Tuning an antibody Fv against the RelE toxin

The starting design is an antibody Fv that sits on a mostly helical patch of RelE, an mRNA-cleaving toxin from Escherichia coli. All structures and binding outcomes described here are computed predictions, not measurements.

The target sequence: MAYFLDFDERALKEWRKLGSTVREQLKKKLVEVLESPRIEANKLRGMPDCYKIKLRSSGYRLVYQVIDEKVVVFVISVGKRERSEVYSEAVKRIL

The starting design: VH: QVQLVQSGAEVKKPGSSVKVSCKASGYSLKKHDTHWVRQAPGQGLEWMGEIFSILRLRDYNQRFKGRVTITADESTSTAYMELSSLRSEDTAVYYCARTDPNSDDVISIWGQGTLVTVSS VL: DIVMTQTPLSLSVTPGQPASISCRSSQSLLSIDDKYYVHWYLQKPGQSPQLLIYEGSNRFSGVPDRFSGSGSGTDFTLKISRVEAEDVGVYYCMQSLGATITFGQGTKLEIK

A model of the two together, with the target as the first chain:
Amino acid sequence: MAYFLDFDERALKEWRKLGSTVREQLKKKLVEVLESPRIEANKLRGMPDCYKIKLRSSGYRLVYQVIDEKVVVFVISVGKRERSEVYSEAVKRIL
Amino acid sequence: QVQLVQSGAEVKKPGSSVKVSCKASGYSLKKHDTHWVRQAPGQGLEWMGEIFSILRLRDYNQRFKGRVTITADESTSTAYMELSSLRSEDTAVYYCARTDPNSDDVISIWGQGTLVTVSS
Amino acid sequence: DIVMTQTPLSLSVTPGQPASISCRSSQSLLSIDDKYYVHWYLQKPGQSPQLLIYEGSNRFSGVPDRFSGSGSGTDFTLKISRVEAEDVGVYYCMQSLGATITFGQGTKLEIK
């Protein structure tokens, strides 16, 4: 059963600032994630049910939480890898 | 065969709305980005926005200040663009378009265009 | 928004002669992955636009090899080595690095 995609309000603002090509690259990854969101290789330590998508070519990352009760992949933050802000913002937004 | 077929030309009065349709065939609409681009007579191309319906994602050119709404009906494989509060400056040919994987998902497949004329 | 400025805005060329169209962006179009997110389209009279060149220099499927794209930073060029009658139309550059896709104002190519 495919999951639905939803965004934290702050993450949606970050998404809307992404370049068109970066949005396209993340969309392709998100389609795969919605079919099977719990990818152990991408699980984040210290953040229950949270996972990452990375774009190696552009350095962007997307952090999402899997909410099985709602059948939702919930995007928590989007940003560049080199500025660890994606992960620190995701932690703040869960807590 | 991948095709985008748009609805026919429309004549509208200022202050009204128009909804242009774009029927996709030969592929699944819901798993591909659909873009809308317009061209005023004798002018260049202007991107209006996009929809990726399976992800429920829509992104808009802010120049339209919330006058544009892009939707899709997956059951009929049809995307829609609605432009409200029409002005004479909105007279243009409106295109739908989609990306192609053979070009790293750059826009490559275009509908035939729909002329919308706004006049009193 | 990233502004794309094309020169010339019109071009009249004798068949068999080369043509060159420039596009300048208001900021660098280089992404972290060392690709330029600039693309070139041709709109023939009465037709929808068609993709010619993507990511600066890649020819799209079916595009003749007389078309080539080059450039870096903010300056990009489309070249036609030998103009043919079927090349008549308006050429647009387009960028996809920014959140809003933007086009150049177009270059009309005519045969003289």
């Amino acid at each position: 059963m495919a999951y639905f995609l939803d965004f934290d309000e702050r993450a949606l603002k970050e998404w809307r600032k992404l370049g068109s090509t970066v949005r396209e690259q993340l969309k392709k990854k998100l389609v795969e994630v919605l079919e099977s969101p719990r990818i152990e290789a991408n699980k984040l330590r210290g953040m229950p049910d949270c996972y990452k998508i990375k774009l190696r070519s552009s350095g962007y990352r997307l952090v999402y939480q899997v909410i099985d009760e709602k059948v939702v992949v919930f995007v928590i933050s989007v940003g560049k890898r080199e500025r660890s802000e994606v992960y620190s913002e995701a932690v703040k937004r869960i807590l | 065969q991948v095709q985008l077929v748009q609805s026919g030309a429309e004549v509208k009065k200022p202050g009204s709305s128009v909804k242009v349709s774009c029927k996709a065939s030969g592929y699944s609409l819901k798993k591909h980005d659909t873009h809308w681009v317009r061209q005023a007579p004798g002018q260049g191309l202007e991107w209006m926005g996009e929809i990726f319906s399976i992800l429920r994602l829509r992104d808009y050119n802010q120049r339209f200040k919330g006058r544009v709404t892009i939707t899709a009906d997956e059951s009929t494989s049809t995307a829609y663009m609605e432009l409200s509060s029409l002005r004479s400056e909105d007279t243009a040919v409106y295109y739908c378009a989609r990306t192609d994987p053979n070009s790293d998902d750059v826009i490559s497949i275009w509908g035939q265009g729909t002329l919308v004329t706004v006049s009193s | 928004d990233i502004v794309m400025t094309q020169t010339p805005l019109s071009l009249s060329v004798t068949p068999g002669q080369p043509a060159s169209i420039s596009c300048r962006s208001s900021q660098s179009l280089l992404s972290i992955d060392d690709k330029y997110y600039v693309h070139w389209y041709l709109q023939k009279p009465g037709q929808s636009p068609q993709l010619l060149i993507y990511e600066g220099s890649n020819r799209f499927s079916g595009v003749p090899d007389r078309f080539s794209g080059s450039g870096s930073g903010t300056d990009f060029t489309l070249k036609i080595s030998r103009v043919e009658a079927e090349d008549v139309g308006v050429y647009y550059c387009m960028q996809s690095l920014g959140a809003t896709i933007t086009f150049g104002q177009g270059t009309k190519l005519e045969i003289k």

Binder residues carry H: for the heavy chain or L: for the light chain, and unprefixed residues belong to RelE. Numbering is sequential along each chain.

The heavy chain meets a charged helix with acidic side chains. H:Asp33 forms a salt bridge with Lys27, H:Glu50 with Arg23 and Lys27, and H:Asp105 with Lys28, though each also lies near the negative Glu24. Alongside, H:Phe52, H:Leu55 and H:Leu57 of CDR-H2 cover a largely hydrophobic surface. The light chain holds the start of the helix, where L:Ser96 hydrogen-bonds to Ser20 and Thr21. Each variant is made from the best design so far, the working design, and compared with it.

The first variant, H:p.Asp105Tyr/L:p.Gly98Gln, leaves predicted binding about the same. The tyrosine in CDR-H3 still rests against Glu24 and Lys28, shedding both the repulsion from one and the salt bridge to the other. In CDR-L3, glutamine loses the backbone hydrogen bond that glycine makes to Ser20. The pose shifts, H:Glu50 parts from Arg23, and the variant is set aside.

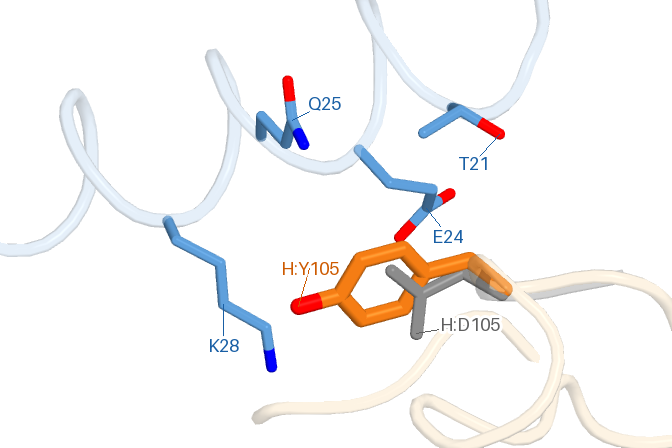
H:p.Asp105Tyr near Glu24 and Lys28, with the old binder overlaid on the new pose, the old side chain gray, the new one orange and target residues blue. The close-ups each come from a single predicted structure, whose polar contacts are dashed; some don't hold up in repeat predictions, and the text doesn't count them.

H:p.Asp105Tyr/L:p.Leu97Ala is predicted to strengthen binding. The tyrosine makes the same trade as before, while L:Ala97, like the leucine it replaces, only grazes Gly19 and Ser20. A broad, neutral ring may suit the surface beside Glu24 better than an acid does, although neither mutation is tested alone. Both enter the working design.

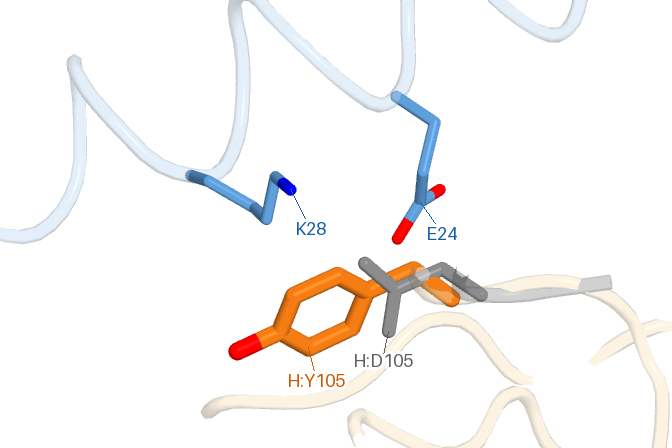
H:p.Asp105Tyr beside Glu24 and Lys28.

With H:p.Asp33Pro/L:p.Ile32Val/L:p.Tyr37Gln, predicted binding is essentially unchanged. Proline in CDR-H1 removes a negative charge near Glu24 but gives up the Lys27 salt bridge. In CDR-L1, valine touches Val22, Gln25 and Tyr60 as well as Ser58, and glutamine adds a hydrogen bond to Thr21. Gains and losses may cancel, and nothing is kept.

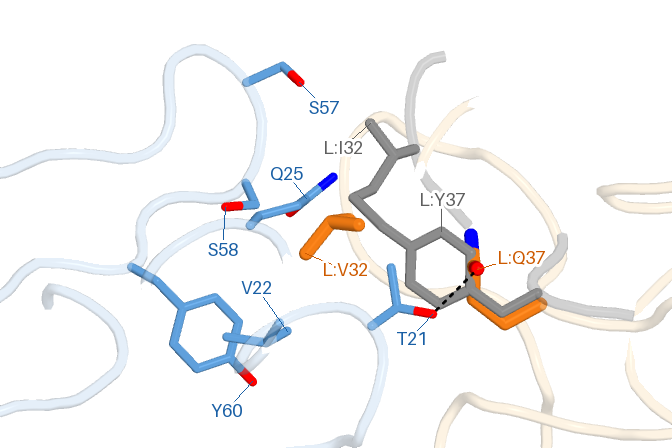
L:p.Ile32Val/L:p.Tyr37Gln among Thr21, Val22, Gln25, Ser58 and Tyr60.

H:p.Phe52Tyr/H:p.Thr99Val performs on a par with the working design in silico. Either aromatic ring lies against Lys27 and Val31, and valine in CDR-H3 merely brushes Glu24, as threonine does. Similar shapes are doing similar jobs, and the working design stands.

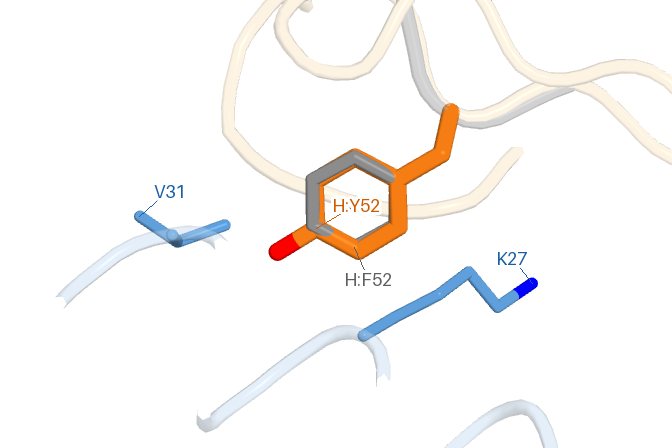
H:p.Phe52Tyr next to Lys27 and Val31.

H:p.Thr99Lys/L:p.Gly98Ala produces a large predicted loss. The lysine reaches Glu24 for a salt bridge, but also brings its positive charge close to Arg23 and Lys27. Alanine loses the backbone bond to Ser20, the pose shifts, and H:Glu50 again parts from Arg23. The first variant has these last changes without a predicted loss, which casts suspicion on the lysine without isolating it. Both mutations are dropped.

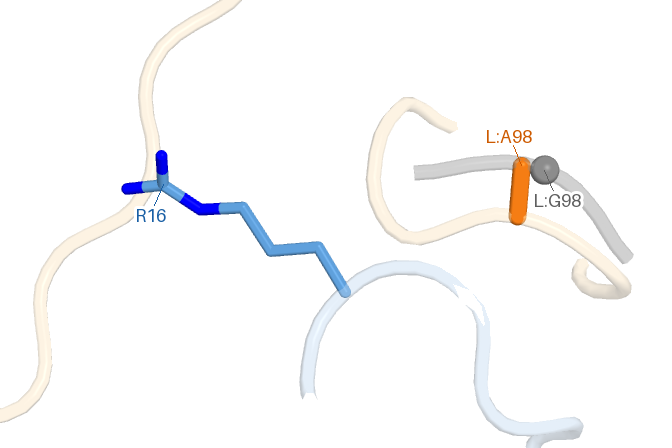
L:p.Gly98Ala near Arg16, with the old binder overlaid on the new pose.

The modelled interaction holds steady with H:p.Tyr105His/L:p.Ile32Gln. Histidine leans on Thr21 and Gln25 instead of Glu24 and Lys28, while neighbouring H:Asp104 settles against Lys28, perhaps compensating. Glutamine keeps the isoleucine's contact with Ser58. Neither is adopted.

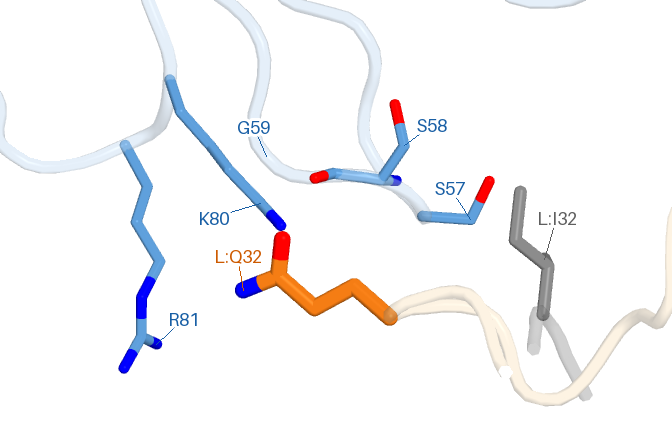
L:p.Ile32Gln near Ser57, Ser58 and Lys80, with the old binder overlaid on the new pose.

H:p.Asp104Gly/L:p.Ser96Asp gives a slight predicted gain. Glycine exchanges a salt bridge with Lys28 for a backbone hydrogen bond to Thr21. L:Asp96 lets go of Thr21 and concentrates on Ser20, a plausible fit because the start of a helix often welcomes a negative charge. The pose shifts too: H:Glu50 moves away from Arg23 and Glu24, and H:Asp59 loses its hydrogen bond to Trp15 and pairs with Arg16. With so much moving, the credit cannot be divided. Both mutations are carried forward.

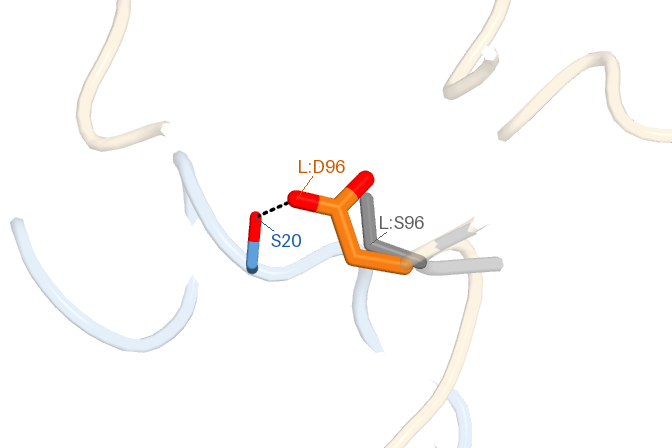
L:p.Ser96Asp at Ser20, with the old binder overlaid on the new pose.

H:p.Phe52Tyr/L:p.Tyr37Lys/L:p.Gly98Gln slightly outperforms that working design in silico. Where L:Tyr37 lies against Gly19 and Thr21, lysine hydrogen-bonds to Ser20 and Thr21. H:Tyr52 keeps Lys27 but loses Val31, and L:Gln98 gives up a backbone bond to Arg23, while nearby L:Thr100 gains a hydrogen bond to Arg16. The new polar contacts may outweigh the losses. All three mutations are kept.

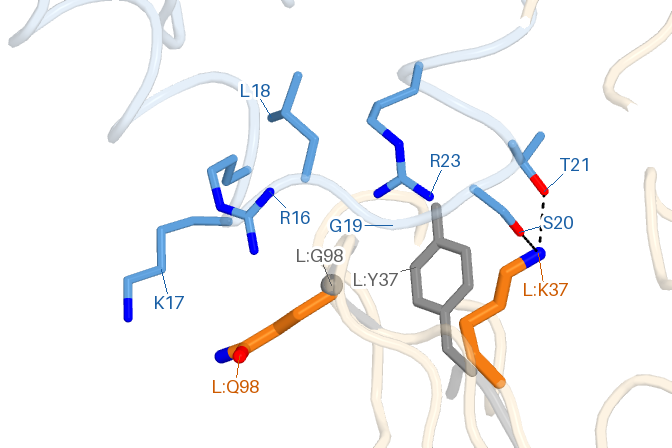
L:p.Gly98Gln/L:p.Tyr37Lys with Arg16, Gly19, Ser20, Thr21 and Arg23.

H:p.Tyr52Phe/H:p.Ile54Ala makes no appreciable difference to predicted binding. Phenylalanine regains Val31 just as the shortened side chain of H:Ala54 nearly loses it. One hydrophobic contact seems to replace another, and the working design stays.

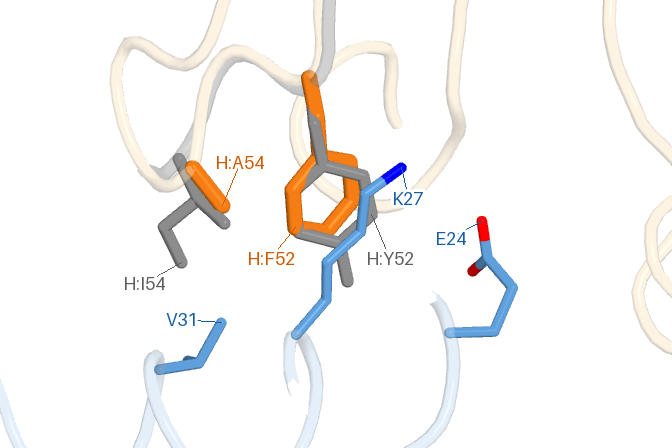
H:p.Tyr52Phe/H:p.Ile54Ala facing Glu24, Lys27 and Val31.

H:p.Tyr52Phe/L:p.Ile32Val is predicted to weaken binding. The ring stays on Lys27, but valine contacts Ser58 instead of Tyr60, where isoleucine has come to rest. Elsewhere, H:Tyr105 loses its packing against Lys28, L:Thr100 loses Arg16, and a side-chain hydrogen bond between L:Asp96 and Ser20 gives way to one involving backbone. The cost may be spread over these small changes. The variant is discarded.

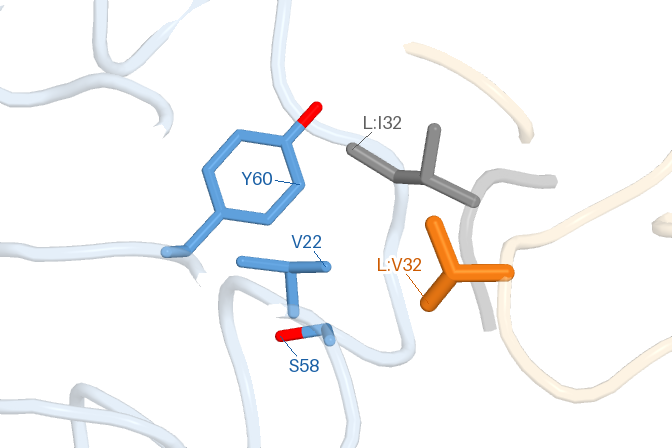
L:p.Ile32Val near Val22, Ser58 and Tyr60, with the old binder overlaid on the new pose.

With H:p.Tyr105Lys/L:p.Asp33Ile, the modelled interaction gets weaker. Lysine forms a salt bridge with Glu24, but sacrifices the ring's packing and its hydrogen bond to Lys28. Isoleucine still touches Thr21 but cannot supply the aspartate's hydrogen bond, and L:Lys37 loses its bond to Ser20. The new charge pair apparently does not repay these losses, and neither mutation is kept.

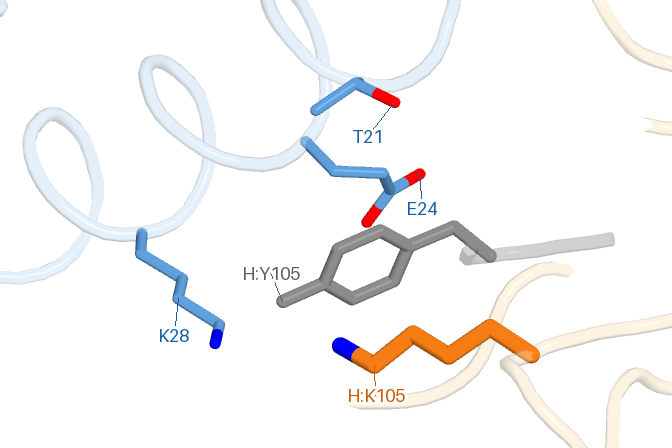
H:p.Tyr105Lys with Thr21, Glu24 and Lys28.

Predicted binding is slightly improved by H:p.Asp33Ser/H:p.Ile54Ala. Aspartate attracts Lys27 but repels Glu24, whereas serine, whose hydroxyl can both donate and accept, hydrogen-bonds to each. Alanine largely withdraws from Val31, and H:Tyr52 picks up that contact. Serine is the likelier contributor, since the alanine also appears in a neutral variant, though with a different partner. Both join the working design.

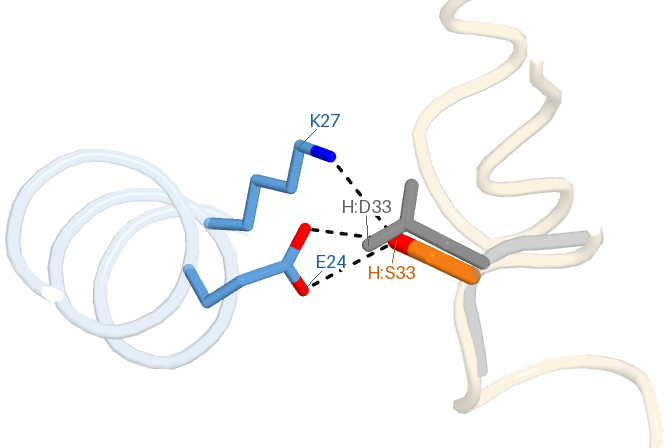
H:p.Asp33Ser beside Glu24 and Lys27.

H:p.Ser28Asn/H:p.Val106Thr/L:p.Ile32Val brings neither a predicted gain nor a loss. The two heavy-chain positions have no lasting contact with RelE before or after. Valine trades Lys80 for Val22 and this time retains Tyr60, which may help it to be tolerated in this pose. The working design is unchanged.

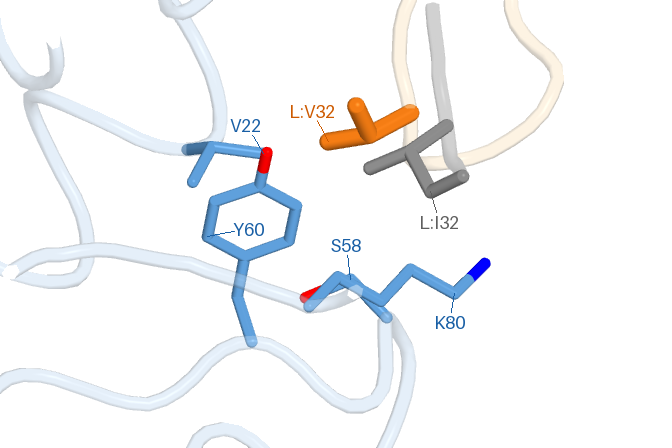
L:p.Ile32Val among Val22, Ser58, Tyr60 and Lys80.

H:p.Tyr52Phe/H:p.Ser108Ala roughly matches the working design in silico. Both rings cover Lys27 and Val31, suggesting that the hydroxyl matters little, and neither H:Ser108 nor its replacement engages the target consistently. These mutations are not taken up.

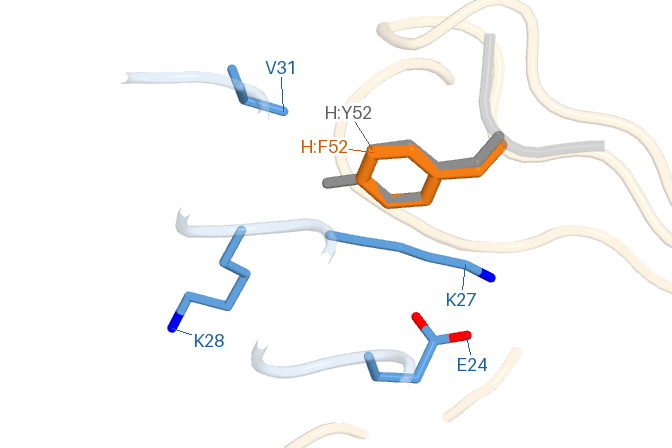
H:p.Tyr52Phe with Glu24, Lys27, Lys28 and Val31.

The best design overall therefore carries H:p.Asp33Ser/H:p.Phe52Tyr/H:p.Ile54Ala/H:p.Asp104Gly/H:p.Asp105Tyr and L:p.Tyr37Lys/L:p.Ser96Asp/L:p.Leu97Ala/L:p.Gly98Gln. Mostly modest steps add up to a large predicted gain over the start, and the interface is modelled with confidence.

The final design: VH: QVQLVQSGAEVKKPGSSVKVSCKASGYSLKKHSTHWVRQAPGQGLEWMGEIYSALRLRDYNQRFKGRVTITADESTSTAYMELSSLRSEDTAVYYCARTDPNSGYVISIWGQGTLVTVSS VL: DIVMTQTPLSLSVTPGQPASISCRSSQSLLSIDDKYKVHWYLQKPGQSPQLLIYEGSNRFSGVPDRFSGSGSGTDFTLKISRVEAEDVGVYYCMQDAQATITFGQGTKLEIK

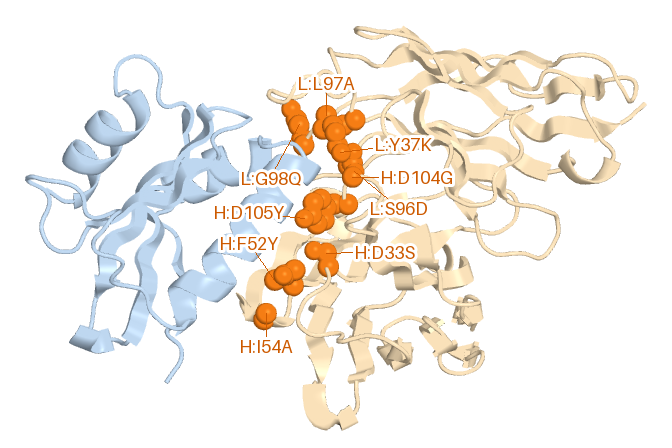
The final complex, with RelE pale blue, the binder pale orange and side chains that differ from the start as orange spheres.

Against this face of RelE, the predictions favor a hydrophobic anchor flanked by well-placed polar groups. H:Leu55 lies among Leu5, Lys27, Leu30, Val31 and Leu34, and H:Leu57 against Trp15, though neither is tested by mutation. Beside them, either H:Tyr52 or H:Phe52 serves. Where Glu24 sits next to Lys27 and Lys28, the favored designs replace acids with neutral side chains: a small hydroxyl at H:Ser33 and an aromatic ring at H:Tyr105. Salt bridges remain from H:Glu50 to Lys27 and from H:Asp59 to Arg16.

On the light chain, the predictions favor hydrogen-bonding partners for Ser20 and Thr21, supplied by L:Asp96 and L:Lys37, with the CDR-L3 backbone bonded to Gly19 and Arg16 and the hydrophobic L:Ile32 against Tyr60. The warnings come from paired mutations and so are tentative: avoid stripping hydrogen bonds from the start of the helix without replacing them, and avoid lysine at heavy-chain positions 99 and 105, where a new salt bridge to Glu24 comes with reduced predicted binding in both cases.